# Fitting a nanobody to a helical face of an Rha family regulator

How does a binder grip a surface where oily side chains sit beside charged ones? On this site, leucines, alanines and aromatic rings lie among lysines and acidic residues. Covering nonpolar surface can pay, but stripping water from an unpaired charge has a cost.

The target is an Rha family transcriptional regulator from Aquitalea sp. USM4, or possibly one domain of it: MEPIDKAISLAGNPTRLAKLVGLSQPTVRAWKLREKRIEADNVLKVSAALGYQVTPHELRPDIYPFETDAIPHEFREVLKEGK

The starting binder is a 123-residue nanobody (VHH): QVQLVESGGGLVQAGGSLRLSCTASGRTSNILATAWFRQAPGKERDRVSAISGDGSVTWYHDSVKGRFTISRDNAKNTVYLQMNSLKPEDTAVYYCAALVFDDGVPPRAKLYWGQGTQVTVSS

Predicted starting complex, target first:
């Protein structure tokens, strides 16, 4: 599953993800349809609002090149489950 | 910058309930999510629960699922943790923490902490 599809699923649907981060539904739909890449500000907003269940690295590895980039230390322990 | 004040802690018998509150002030419009953490003496600080800024997405540690409920009242800038069926193992200092958008290059979330509130569950 692509990271943006996972984020939409965690929120419920594109409309709910848009509300979660204060954006329009058409903006989120453009991401879902791969018409636009999610922008850096919106990567952070989506990822943090979902408790980092989808990471900034997963959404934009070109902006956040390391797996734990932009994730506070206290949230990284969840991501290292199984390690 | 954001300031957080926890309240609602105290002493309760096992099986009882408490409701913690975390009230935010300052630049609260940039809060992306709020989480409750707890730390027992001699242990690491653990994440207990989290809620998104609009309240639509929640997360619970497995040890509290079904017993604890996180919620928010955005009009009051307050997040609640309803703790039911409390066990002695829930004894800890409970901290709320806010993930706040920080417009950097690239953007980041800063984590702001309250001072904590003690919860003690006796047998």
């Amino acid at each position: 599953m692509e990271p943006i599809d996972k984020a939409i699923s965690l929120a419920g649907n594109p409309t709910r993800l848009a509300k979660l981060v204060g954006l329009s539904q058409p903006t989120v739909r453009a991401w879902k349809l791969r018409e636009k890449r999610i922008e850096a500000d919106n990567v952070l907003k989506v990822s943090a609002a979902l408790g980092y269940q989808v990471t900034p690295h997963e959404l934009r590895p070109d902006i956040y090149p390391f797996e734990t980039d932009a994730i506070p230390h206290e949230f990284r322990e969840v991501l290292k489950e199984g390690k | 910058q954001v300031q957080l004040v926890e309240s609602g802690g105290g002493l309760v018998q096992a099986g009882g309930s408490l409701r913690l509150s975390c009230t935010a002030s300052g630049r609260t419009s940039n809060i992306l999510a709020t989480a409750w953490f707890r730390q027992a003496p001699g242990k690491e600080r653990d994440r207990v629960s989290a809620i998104s800024g609009d309240g639509s997405v929640t997360w619970y540690h497995d040890s509290v699922k079904g017993r604890f409920t996180i919620s928010r009242d955005n009009a009051k800038n307050t997040v609640y943790l309803q703790m039911n069926s409390l066990k002695p193992e829930d004894t800890a200092v409970y901290y709320c923490a806010a993930l706040v958008f920080d417009d950097g290059v690239p953007p980041r979330a800063k984590l702001y902490w309250g001072q904590g509130t003690q919860v003690t569950v006796s047998s």

All structures and binding effects described here are computed, and none has been measured. Numbering runs sequentially along each chain, without an antibody scheme. Each mutant is compared with the parent sequence, the best design up to that point.

## Ala33Thr/Leu99Val

The binder's Ala33, in CDR1, grazes the target's Ala48 and Ala49, while Leu99, in CDR3, rests against target Tyr52, Pro72 and Phe75. With both swapped, the modelled interface deteriorates, and the parent stays. The mutant has no reliable placement. Valine may be too short to reach the rings, but threonine could share the blame.

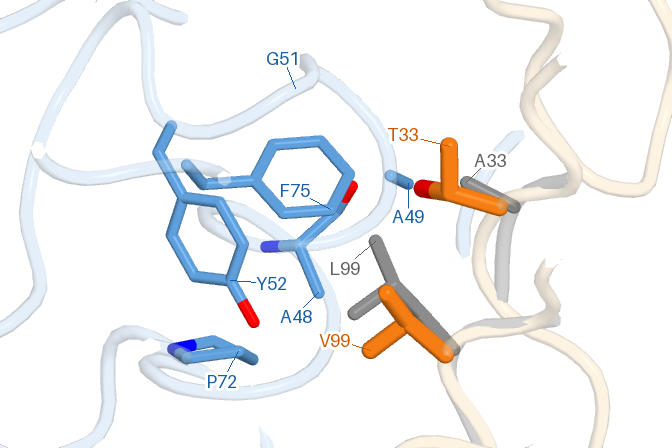
Ala33Thr/Leu99Val on the parent's pose near Ala48, Ala49, Tyr52 and Phe75, with old side chains gray, new ones orange and target residues blue. These views use one predicted model apiece and draw its polar contacts as dashes; some don't hold up in repeat predictions, and the text doesn't count them.

## Leu111Pro

Leu111, in CDR3, lies against the target's Pro72, Glu74 and Phe75. Proline makes the modelled interface deteriorate and is dropped. No dependable pose emerges, perhaps because proline both shortens the side chain and constrains the backbone.

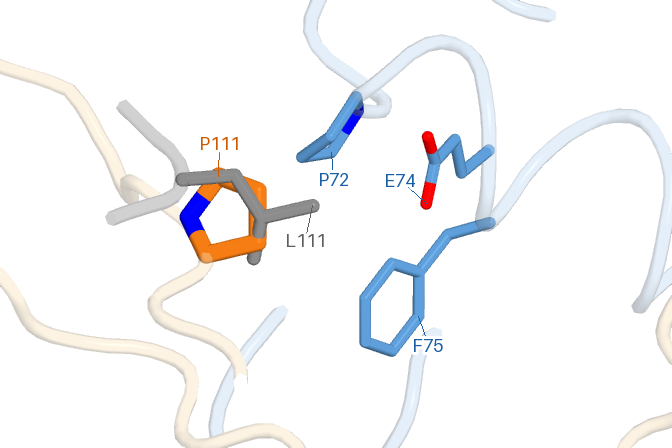
Leu111Pro beside target Pro72, Glu74 and Phe75.

## Leu99Ala

This swap trims the leucine touching target Tyr52, Pro72 and Phe75 to a methyl group. The modelled interface deteriorates, so leucine remains. The binding position becomes uncertain, suggesting that this nonpolar contact helps seat the nanobody.

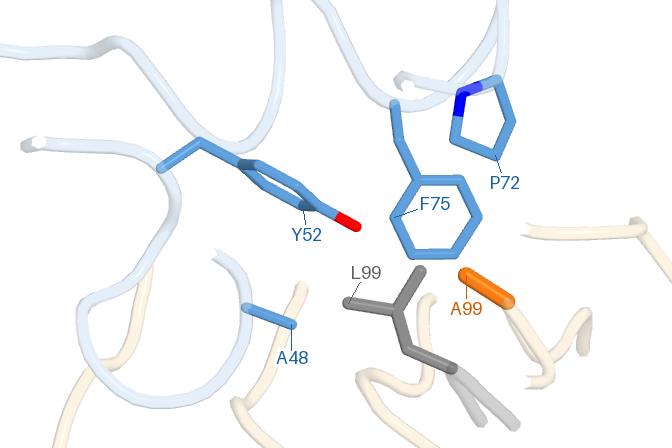
Leu99Ala with target Ala48, Tyr52, Pro72 and Phe75.

## Gly53Trp

Gly53, in CDR2, has no side chain and no steady contact with the target. With tryptophan, the modelled interface improves greatly, and this mutant becomes the parent sequence.

Trp53 lies against the target's Leu20 and hydrogen-bonds to its backbone, while binder Asp54 loses its contact with that leucine. An indole offers both a broad nonpolar face and an NH donor, which probably suits Leu20 better than a carboxylate does.

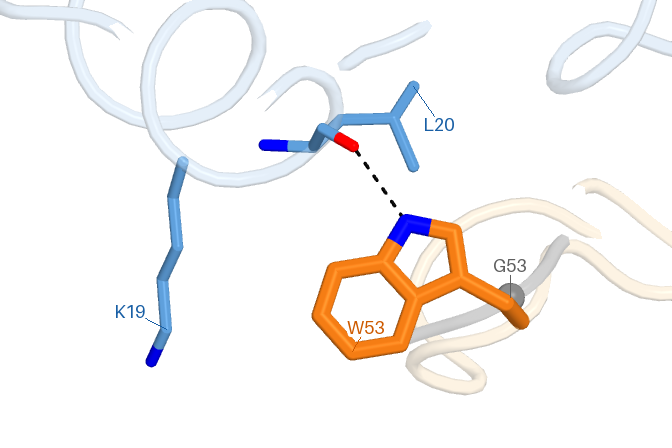
Gly53Trp next to target Lys19 and Leu20.

## Phe101Trp/Asp103Thr

In CDR3, Phe101 touches the target's Asp41, Leu44 and Lys45. Asp103 has no steady partner, although it lay near target Asp41 in the starting design. The modelled interface improves, and both swaps are carried forward.

Trp101 covers Leu44 and Lys45, and Thr103 remains without a steady contact. Binder Leu32 shifts from target Ala48 to Ala49, and Leu99 loses Pro72. A larger ring may cover the leucine and the lysine's hydrocarbon stem better, or removing an acid may ease repulsion from Asp41. This mutant cannot separate the two.

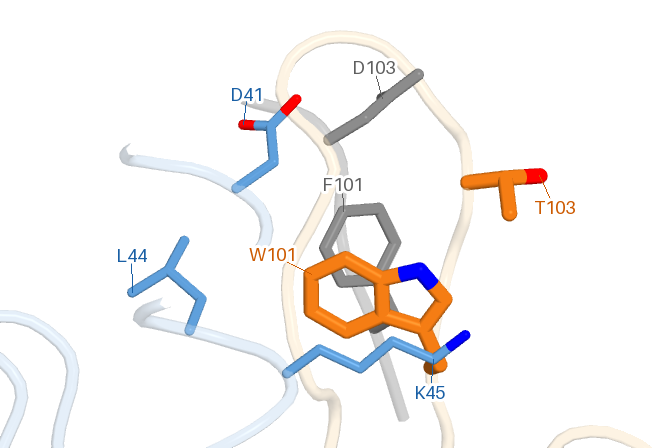
Phe101Trp/Asp103Thr with target Asp41, Leu44 and Lys45.

## Ser52Asn/Leu111Phe

Ser52, in CDR2, brushes the target's Leu20 and Ala49, and Leu111 sits against Phe75. Enlarging both makes the modelled interface deteriorate sharply, and neither swap is kept. The complex cannot be placed with confidence. Crowding is plausible at either position.

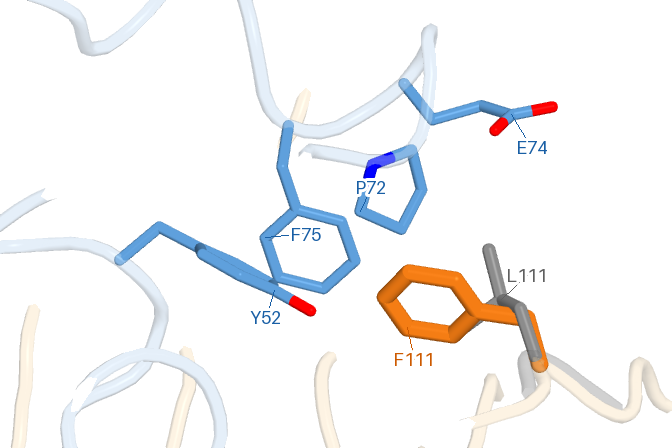
Leu111Phe on the parent's pose, beside target Tyr52, Pro72, Glu74 and Phe75.

## Ala33Ile/Pro107Glu

Ala33 lightly touches target Ala48 and Ala49, and Pro107, in CDR3, leans on target Asp41. The modelled interface is essentially unchanged, so the parent stands.

Ile33 reaches the target's Ala49 and Gly51, and Glu107 meets Ala70. Elsewhere, binder His61 gains a hydrogen bond to target Glu81, while binder Leu32 and Ala35 lose Lys45 and Phe75, respectively. Gains and losses appear to cancel.

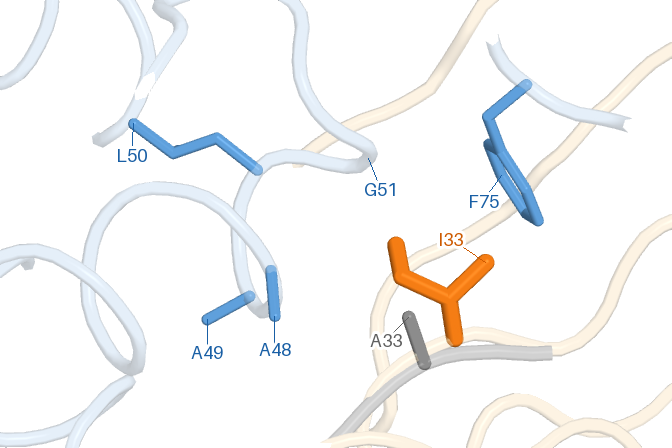
Ala33Ile among target Ala48, Ala49, Leu50, Gly51 and Phe75.

## Leu32Asp/Trp101Asp

Leu32, in CDR1, contacts the target's Lys45 and Ala49, and Trp101 covers Leu44 and Lys45. Two aspartates cause a large deterioration of the modelled interface and are discarded.

No credible pose remains. Although acids could pair with Lys45, these swaps remove much nonpolar surface and add negative charge near target Asp41, which likely outweighs any attraction.

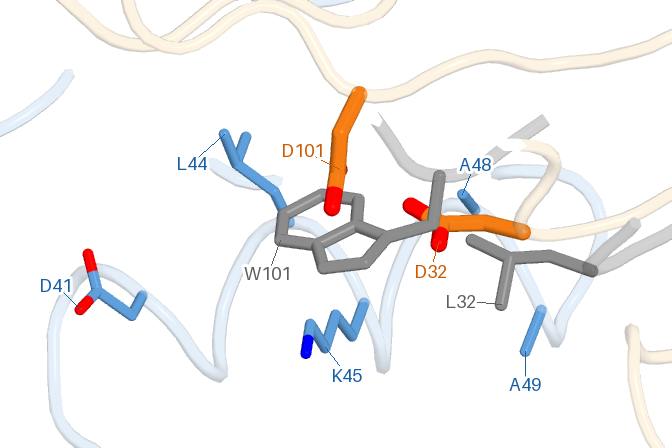
Leu32Asp/Trp101Asp with target Asp41, Leu44, Lys45, Ala48 and Ala49.

## Leu99Ala with Trp53, Trp101 and Thr103

In the current parent, Leu99 touches target Tyr52 and Phe75. On swapping it for alanine, the modelled interface deteriorates severely, and leucine is retained. The pose is again uncertain, so the earlier gains apparently cannot stand in for this contact.

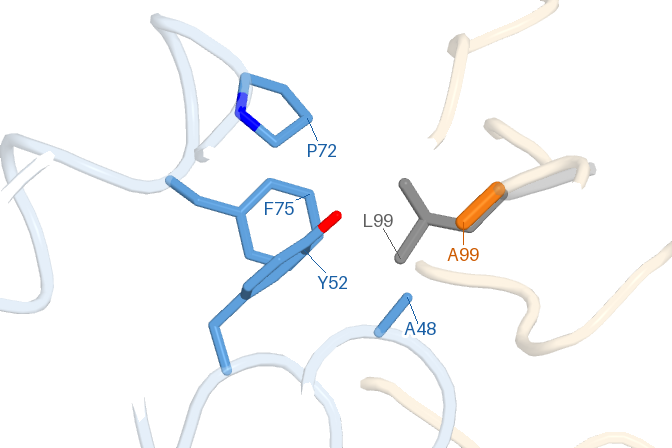
Leu99Ala near target Ala48, Tyr52, Pro72 and Phe75.

## Ala109Val

Ala109, in CDR3, only just reaches the target's Ala48 and Tyr52. Valine improves the modelled interface and joins the parent sequence.

Val109 settles against target Leu44 and Ala48, its two extra carbons probably filling a small nonpolar gap. Binder Ala33 now rests on Ala49 and Trp101 adds Asp41 to its contacts, while Leu32 lets go of Lys45.

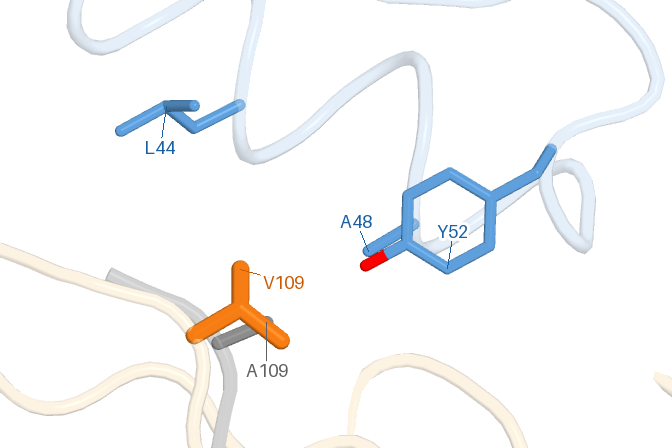
Ala109Val with target Leu44, Ala48 and Tyr52.

## Ala33Ile

Here Ala33, resting on target Ala49, is swapped on its own. The modelled interface deteriorates, and alanine stays.

Ile33 merely skims target residues Ala48 to Gly51, although binder Leu32 regains Lys45 and Trp53 reaches Lys19. Isoleucine was tolerated alongside Glu107 in an earlier parent, so its effect seems to depend on context. In this one, its bulk may disturb a close fit.

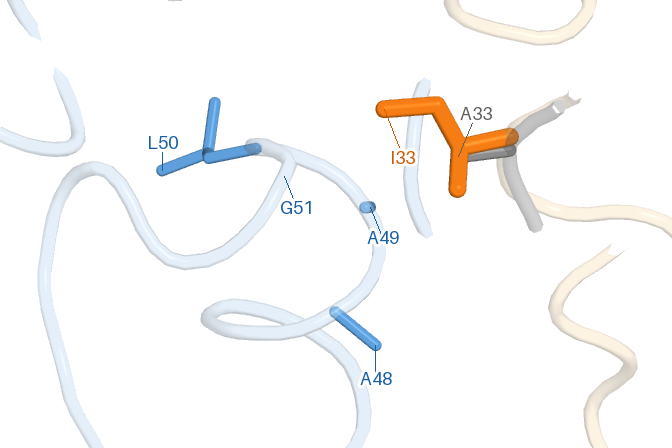
Ala33Ile facing target Ala48, Ala49, Leu50 and Gly51.

## Val57Arg

Val57, in CDR2, meets the target's Leu50. Arginine brings a steep deterioration of the modelled interface and is not adopted. The mutant finds no convincing pose, probably because a long, charged side chain fits poorly against this nonpolar spot.

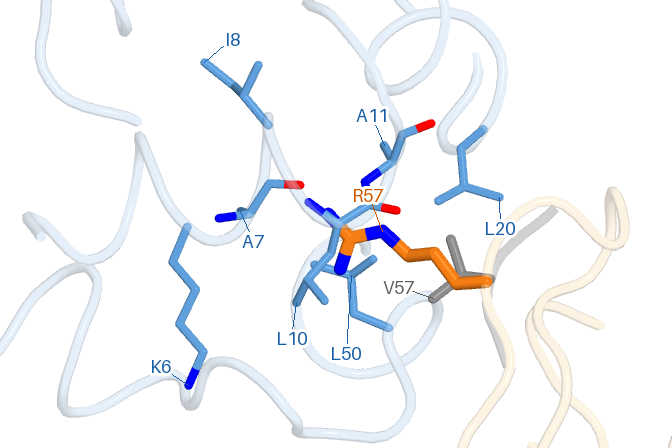
Val57Arg on the parent's pose, near target Leu10, Ala11, Leu20 and Leu50.

## Pro107Ala

Pro107 leans on the target's Asp41. With alanine, the modelled interface holds about level, and the parent keeps its proline. Ala107 only brushes Asp41 and Leu44, which suggests that the proline's contact contributes little.

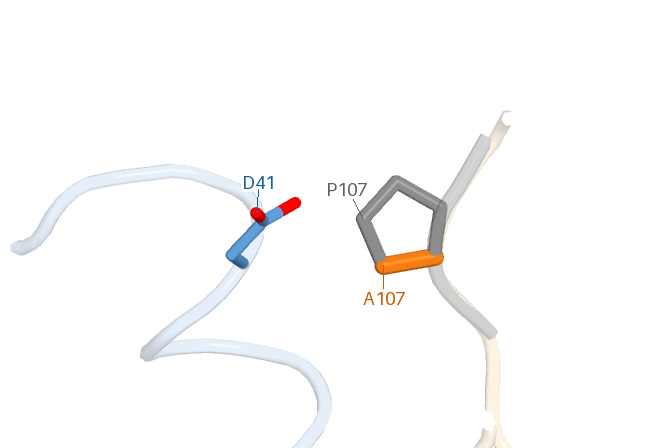
Pro107Ala beside target Asp41.

## Leu99Ala/Trp101Phe

Leu99 now touches the target's Ala48, Tyr52 and Phe75, and Trp101 spans Asp41, Leu44 and Lys45. Shrinking both makes the modelled interface deteriorate, so the parent is unchanged.

Phe101 keeps all of the tryptophan's partners, whereas Ala99 retains only a faint touch on Ala48. Binder Leu32 picks up Ala48 and Leu111 picks up Pro72. Given the other Leu99Ala mutants, position 99 is the likelier cause.

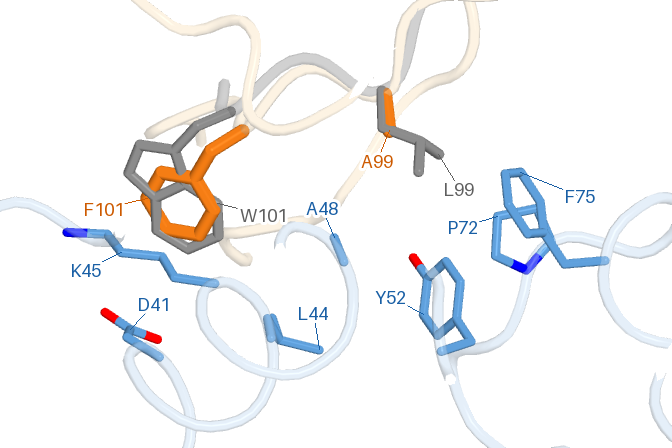
Leu99Ala/Trp101Phe with target Asp41, Leu44, Lys45, Ala48, Tyr52 and Phe75.

## Trp53Tyr/Leu99Arg

Trp53 covers target Leu20 and hydrogen-bonds to its backbone, while Leu99 contacts Ala48, Tyr52 and Phe75. The modelled interface deteriorates heavily, and both swaps are dropped.

No trustworthy placement is found. Arginine would bring charge into a nonpolar cluster, and tyrosine may miss the indole's hydrogen-bond geometry. Either could be responsible.

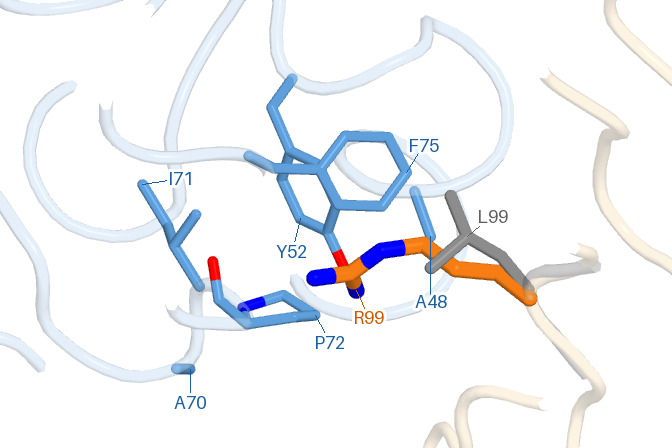
Leu99Arg on the parent's pose, among target Ala48, Tyr52, Pro72 and Phe75.

## Ser52Thr/Trp59Ile

In CDR2, Ser52 grazes the target's Leu20 and Ala49, and Trp59 lies on target Gln53. This pair makes the modelled interface deteriorate greatly, leaving the parent in place.

Thr52 rests on Leu20, Ile59 still meets Gln53, and binder Ala33 loses Ala49. These modest changes do not explain so large a drop.

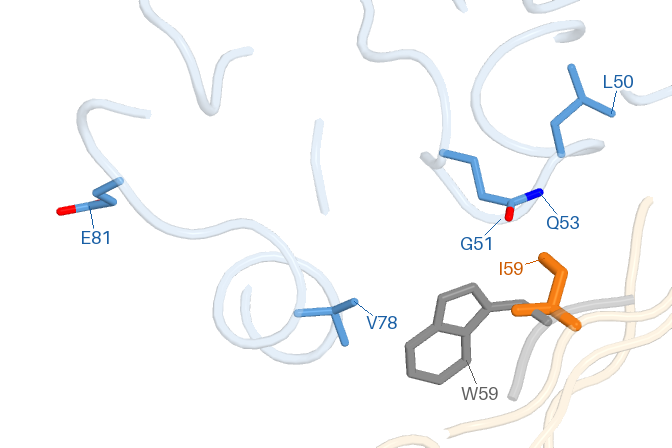
Trp59Ile with target Leu50, Gly51, Gln53, Val78 and Glu81.

## The resulting design

The best design overall is Gly53Trp/Phe101Trp/Asp103Thr/Ala109Val. Its modelled interface is greatly improved over the start and is predicted with confidence.

Its sequence is: QVQLVESGGGLVQAGGSLRLSCTASGRTSNILATAWFRQAPGKERDRVSAISWDGSVTWYHDSVKGRFTISRDNAKNTVYLQMNSLKPEDTAVYYCAALVWDTGVPPRVKLYWGQGTQVTVSS

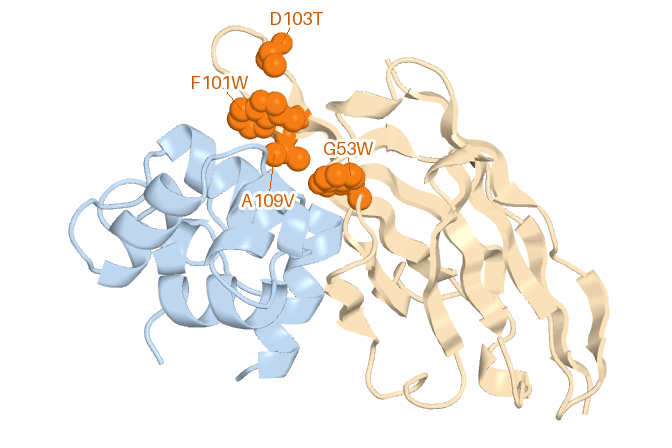
The whole final complex, with the target pale blue, the binder pale orange and side chains that differ from the start as orange spheres.

## What this target wants from a binder

The predictions favor nonpolar side chains sized to each patch. Tryptophan at binder position 53 gives the largest gain, covering target Leu20 and bonding to its backbone. Leucine at 99 sits against Ala48, Tyr52 and Phe75, and every mutant replacing it fares worse. Valine at 109 fits against Leu44 and Ala48. An aromatic ring at 101 covers Leu44 and Lys45, although tryptophan's advantage is never separated from the accompanying Asp103Thr.

Around these, the models favor keeping the binder's Leu32 and small Ala33 on target Ala49, Val57 on Leu50, and Leu111 on Phase-aligned contact with Phe75. Binder Ser52 and Trp59 are best left alone, though they are only swapped in pairs, while position 107 appears tolerant. Framework residues Phe37, Arg47 and Trp113, never varied, add contacts around target Glu74 and Phe75, and Arg47 hydrogen-bonds to the backbone of Gly51.

The predictions argue against shortening Leu99, placing proline at 111 or arginine at 57, and, on the evidence of paired swaps, putting charges at 32, 99 or 101. Extra bulk appears to help only where there is room for it.